# Fitting a minibinder to the helices of CsoR

The surface we are looking at lies in the C-terminal part of CsoR, a copper-sensing transcriptional repressor from Bacilli. It is mostly helical, mixes hydrophobic and charged side chains, and ends in a short tail.

Here is the target: MEKHNEHKTLNHKSSKEKDQITNRLKRIEGQVRGIQNMVENDRYCVDILVQISAVQAAMKNVALHLLEDHAHHCVADAIKSGDGEQAISELLDVFKKFTKS

And here is our starting binder, 94 residues long: SKMTREEAEEMVRRFREALQNGASGDELVDLLEEILSEREESISAEEIEEVLETARELVENGQDEFVALFVESVFEALFVKEGIDEEDAREILQ

Modelled complex:
């Protein structure tokens, strides 16, 4: 009998966790709009590049958070299923998809 | 056969010391290979090769900050596979 806890646990988050992620993304969206305004107002390009770097760092932190949470769930789900052998395989799948993006 | 808590702690300590000493992504991959090769009874040569390939890809893509996350996630999975309970594995990796 196959249970698909992975579909519910690995890819579904509580409403609170989703709010935390979306709030970070909304902040990043505001930063990007700020960059757009800087370009429209002919701001010094080095100042714009600094803000671009800040956006890149913020997005990487969101990615790290999502990957850390997902990796932890992969290990926890492998324990619950009694199939610790598959935890490494699932981690490989996740990170390989990330590296190809 | 079974991995002791002390062995698991040593694996983490070695990797984290390298991180603290400013090891490059390539140096971290080399260390990862050394650590995992010492544990052939716990992880197959095929799995080691796949883990190293993924770590190398993270480095090649300029994603070095994700290498530590990946490596420590693999360590956690290995600890649990080898009989260290989930809470102890988490404590070792906190």
């Amino acid at each position: 009998m196959e249970k698909h806890n992975e579909h519910k646990t690995l890819n579904h988050k509580s409403s609170k966790e989703k709010d935390q992620i979306t709030n970070r993304l909304k902040r990043i969206e505001g930063q990007v709009r700020g960059i757009q305004n800087m370009v429209e107002n002919d701001r010094y390009c080095v100042d714009i590049l600094v803000q671009i770097s800040a956006v890149q760092a913020a997005m990487k932190n969101v990615a790290l958070h999502l990957l850390e949470d997902h990796a932890h769930h992969c290990v926890a789900d492998a324990i619950k299923s009694g199939d610790g052998e598959q935890a490494i395989s699932e981690l490989l799948d996740v990170f390989k998809k990330f590296t190809k993006s | 056969s079974k991995m002791t808590r002390e062995e698991a702690e040593e694996m983490v300590r070695r990797f984290r010391e390298a991180l603290q000493n400013g090891a490059s992504g390539d140096e971290l991959v080399d260390l990862l290979e050394e650590i995992l090769s010492e544990r052939e009874e716990s992880i197959s040569a095929e799995e080691i090769e796949e883990v190293l390939e993924t770590a190398r890809e993270l480095v090649e893509n300029g994603q070095d900050e994700f290498v530590a996350l990946f490596v420590e996630s693999v360590f956690e999975a290995l600890f649990v596979k080898e009989g260290i309970d989930e809470e102890d594995a988490r404590e070792i990796l906190q």

The binder meets this surface with helices 3 and 4 and a little of helix 5. Every structure and every effect on binding here is predicted, not measured. Each variant is built on the current lead, initially the starting design, and its mutations are kept only if it comes out ahead.

## The rim of the interface

We begin with Glu47Asp and Glu57Ser, which come out about level in the prediction. Both sit on helix 3. Aspartate still puts a negative charge beside target Glu85, while serine touches target Thr99 without the old hydrogen bond. We keep the starting design.

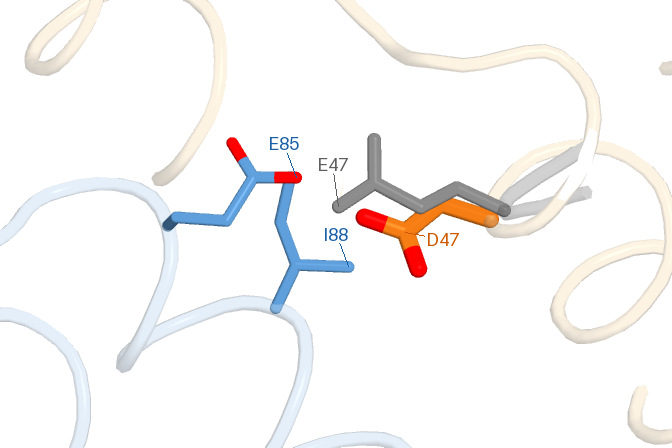
Glu47Asp beside target Glu85 and Ile88, with the old side chain gray, the new one orange and target residues blue. These views use one predicted model apiece and draw its polar contacts as dashes; the text counts only contacts that most of the models share.

With Gln63Ser and Val80Thr, the modelled interface deteriorates sharply. The lead's loop glutamine rests on target Phe98, and its helix 4 valine on target Ile79. The variant cannot be placed reliably, so lost packing is only a guess.

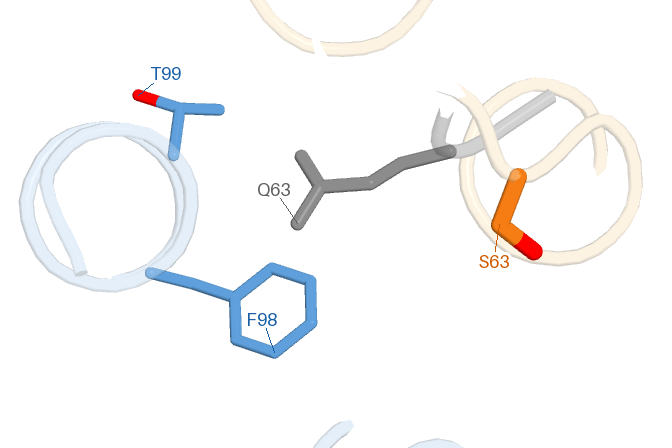
Gln63Ser, laid onto the earlier design's pose, with target Phe98 and Thr99.

Glu47Trp with Val51Ile comes out ahead in the prediction. Tryptophan removes the like charge near target Glu85 and lies against Glu85, Ile88 and Ser89. Isoleucine reaches target Leu92, which valine only grazes. Less repulsion and fuller packing may both help, and both mutations go forward.

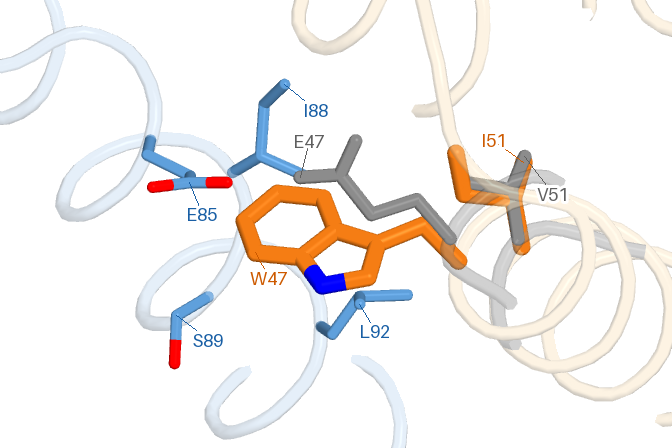
Glu47Trp and Val51Ile with target Glu85, Ile88, Ser89 and Leu92.

## Helix 4 and the surface around target Phe95

Now take Glu65Gln with Leu69Gln: this variant falls far behind in the prediction. Binder position 65 loses its salt bridge to target Lys60, and position 69 lets go of target Leu67 and Phe95. A polar amide probably suits those greasy neighbours poorly.

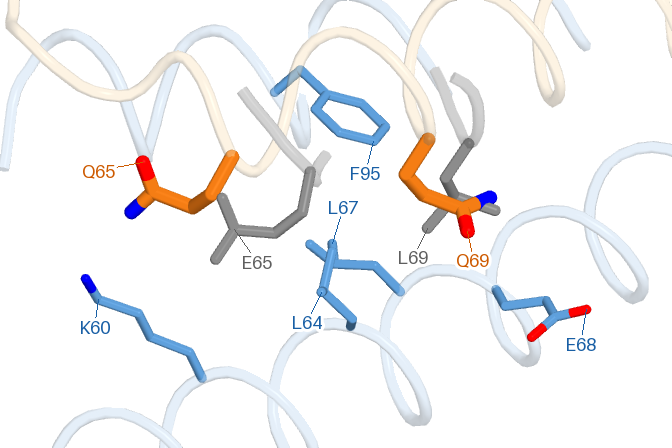
Leu69Gln and Glu65Gln with target Lys60, Leu64, Leu67, Glu68 and Phe95.

Under Phe66Tyr and Phe70Lys, the modelled interface deteriorates severely. In the lead, Phe66 spans target residues including Leu64, Leu67 and Phe98, while Phe70 covers target Leu92 and Phe95. No dependable arrangement emerges for the variant, perhaps because burying lysine's charge is costly.

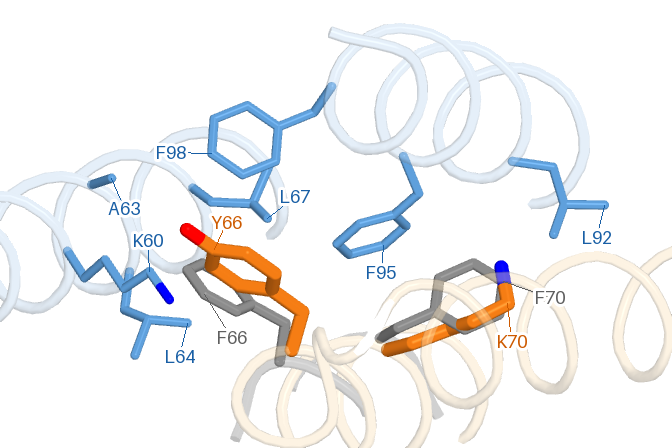
Phe66Tyr and Phe70Lys among target residues including Leu67, Leu92, Phe95 and Phe98.

Phe70Leu with Leu78Phe comes out behind in the prediction. The smaller leucine keeps target Phe95 but no longer reaches Leu92, and binder position 78 loses its faint touch on target Ile88. Size may therefore matter at position 70.

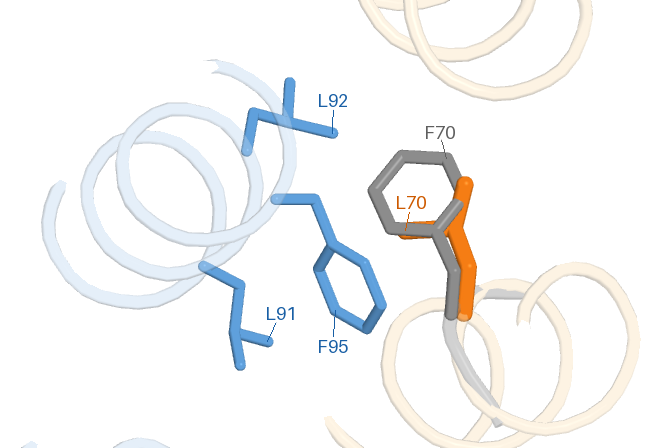
Phe70Leu with target Leu91, Leu92 and Phe95.

What about Phe66Trp with Ser73Gln? The modelled interface deteriorates greatly. Tryptophan keeps most of phenylalanine's partners, though not target Lys60, and glutamine adds target Ala71 to Leu91. Binder Glu50 leaves target Leu92, but these modest shifts hardly explain so large a loss.

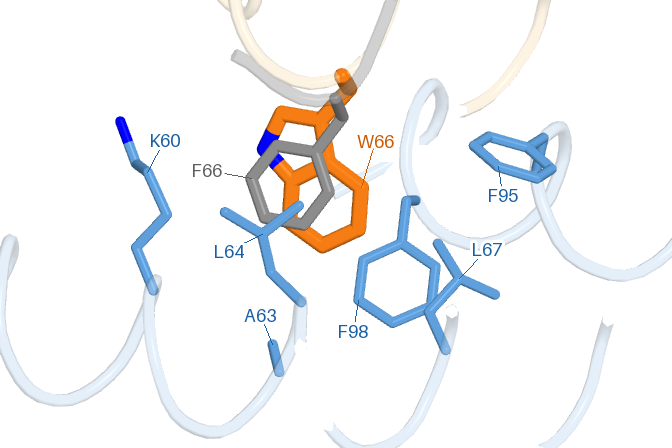
Phe66Trp among target residues including Lys60, Leu64, Leu67 and Phe98.

Leu58Tyr and Glu65Leu together land behind in the prediction. On helix 3, tyrosine keeps target Phe98 and Thr99 and adds a hydrogen bond to the backbone of Phe95. The new leucine trades the salt bridge with target Lys60 for contact with Leu64. An extra hydrogen bond, we see, guarantees nothing.

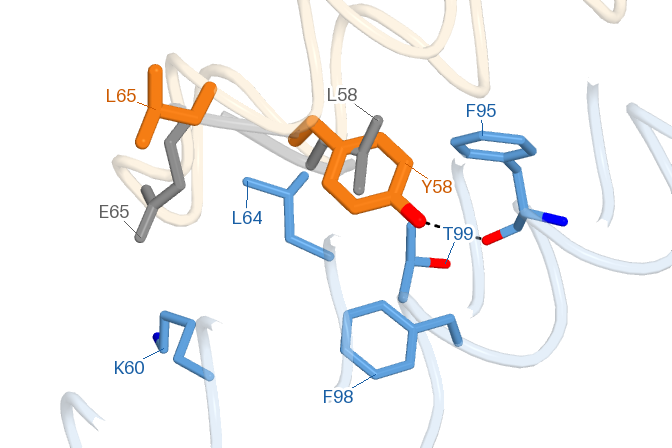
Leu58Tyr and Glu65Leu with target Lys60, Leu64, Phe95, Phe98 and Thr99.

## Across helices 3, 4 and 5

With Val74Gly and Glu86Ile, the modelled interface deteriorates. Binder position 74 still brushes target Leu91, and position 86, on helix 5, still meets target Ile79, although binder Glu50 slips off target Leu92. Glycine may loosen helix 4, but the contacts say little.

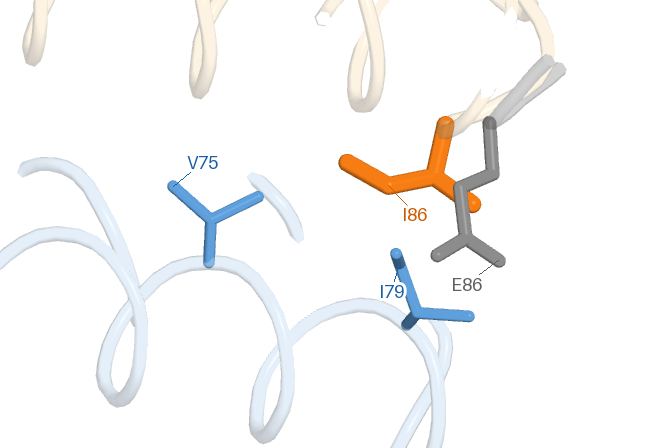
Glu86Ile with target Val75 and Ile79.

Combine Glu57Asp, Phe70Trp, Leu78Glu and Glu86Asp, and the variant comes out behind in the prediction. Tryptophan adds target Leu91, and binder Asp86 keeps target Ile79. However, binder Asp57 lacks the hydrogen bond to target Thr99, binder Glu78 finds no stable partner, and binder Ile51 leaves target Leu92. We cannot single out a cause.

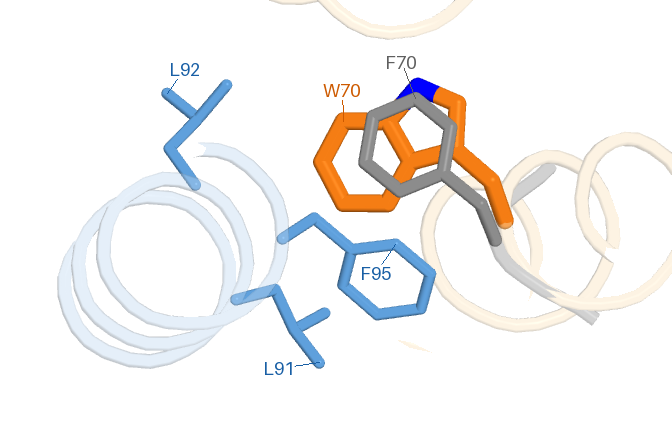
Phe70Trp with target Leu91, Leu92 and Phe95.

Glu50Leu plus Glu65Ile ends up far behind in the prediction. The lead's two glutamates pair with target Lys96 and Lys60, respectively. Neither replacement can form a salt bridge, a plausible cost, although the variant's placement is too uncertain to inspect.

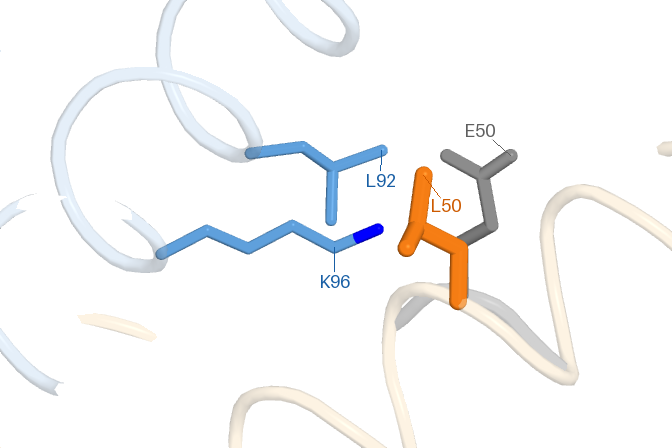
Glu50Leu, laid onto the earlier design's pose, with target Leu92 and Lys96.

Next come Ile51Val and Leu69Ile, and the modelled interface deteriorates steeply. The lead's Ile51 meets target Leu92, and its Leu69 nestles among target Leu64, Leu67, Glu68 and Phe95. The variant has no trustworthy placement. Since the starting design tolerates valine at 51, suspicion falls on position 69, where isoleucine branches closer to the backbone than leucine does.

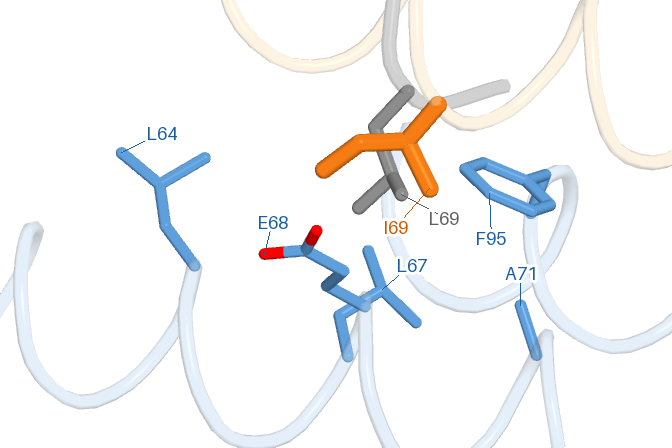
Leu69Ile with target Leu64, Leu67, Glu68, Ala71 and Phe95.

## Along helix 4 and its flanks

With Val74Ile and Leu78Phe, the modelled interface improves, and both join the current lead. Where valine only skims target Leu91, isoleucine settles against both Ile88 and Leu91. Phenylalanine, like the leucine before it, merely grazes target Ile88. That suggests position 74 contributes more, though neither mutation is tested alone.

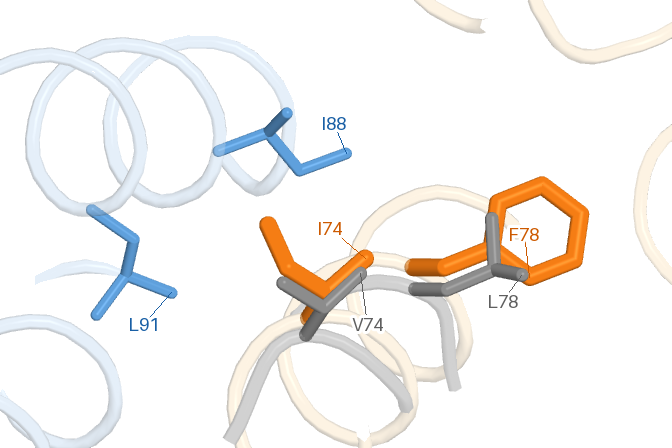
Val74Ile and Leu78Phe with target Ile88 and Leu91.

The set Glu57Gln, Glu65Pro, Leu69Tyr and Glu76Met comes out far behind in the prediction. Tyrosine hydrogen-bonds to the backbone of target Glu68 but abandons Leu67 and Phe95, while methionine adds target Ile79. The hydrogen bond to target Thr99 and the salt bridge to Lys60 disappear, and proline may also distort helix 4.

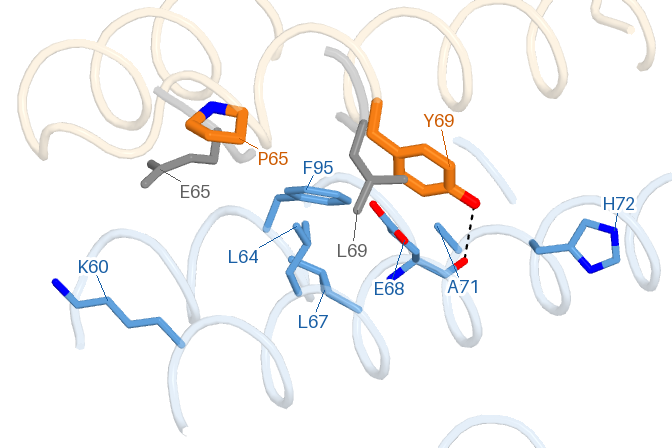
Leu69Tyr and Glu65Pro among target residues including Lys60, Leu67, Glu68 and Phe95.

For Leu69Glu with Ser73Asn, the modelled interface deteriorates badly. Glutamate gives up target Leu67 and Phe95 and sits near target Glu68, probably adding repulsion to lost packing. Asparagine gains target Ala71, while binder Ile74 loses target Ile88.

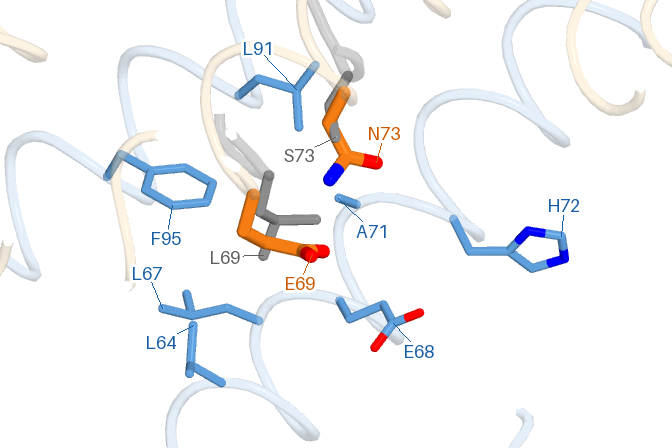
Leu69Glu and Ser73Asn among target residues including Leu67, Glu68, Ala71 and Leu91.

Trp47Arg, Phe66Arg, Glu76Gln and Ala89Met together come out ahead in the prediction. Where tryptophan simply leans on target Glu85, binder Arg47 forms a salt bridge; it also hydrogen-bonds to target Ser89 and lies along Ile88 and Leu92. Binder Arg66 sheds much of the ring's packing but keeps target Leu67 and hydrogen-bonds to the backbone of target Phe98 and Ser101. Glutamine stays on target Val75, and methionine reaches target Ile79 where alanine has no lasting contact. All four are kept, and the credit is shared.

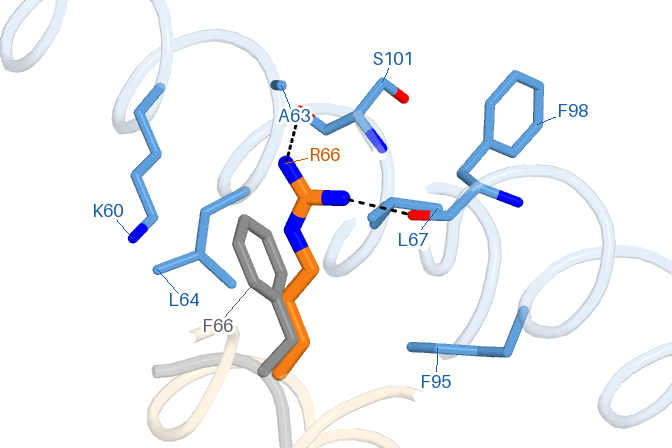
Phe66Arg among target residues including Leu67, Phe95, Phe98 and Ser101.

## The whole interface

That variant is our overall best, far ahead of the start in the prediction and with a confidently modelled interface. It carries Glu47Arg, Val51Ile, Phe66Arg, Val74Ile, Glu76Gln, Leu78Phe and Ala89Met.

Its sequence is: SKMTREEAEEMVRRFREALQNGASGDELVDLLEEILSEREESISAERIEEILETARELVENGQDERVALFVESIFQAFFVKEGIDEEDMREILQ

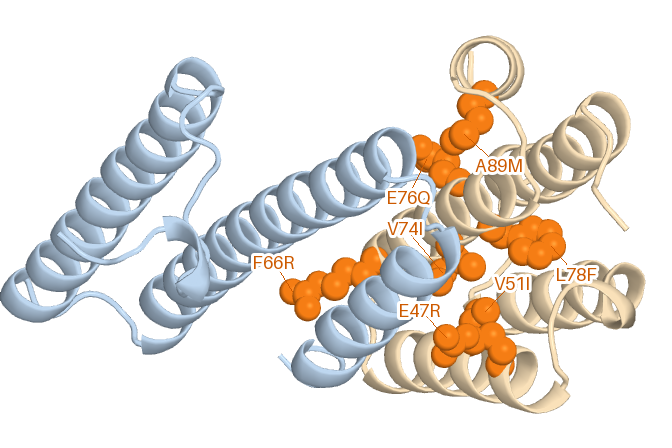
The final complex, with the target pale blue, the binder pale orange and side chains that differ from the start as orange spheres.

So what does CsoR want? The mutations always arrive in groups, so the lessons are inferences. The predictions favor a fitted hydrophobic centre: binder Leu69 and Phe70 over target Leu67, Leu92 and Phe95, and isoleucines at binder positions 51 and 74 along target Ile88, Leu91 and Leu92. Around it they favor long side chains, with arginine at binder position 47 facing target Glu85, arginine at 66 reaching the backbone near the target's tail, and methionine at 89 on target Ile79.

They disfavor variants that replace binder Leu69 or Phe70, even conservatively, enlarge Ser73, or put glycine at 74. Glutamate also remains the safer choice at binder position 65, although the best design does without its salt bridge. Overall, the predictions favor keeping the centre nonpolar and placing charge where it finds a complementary partner.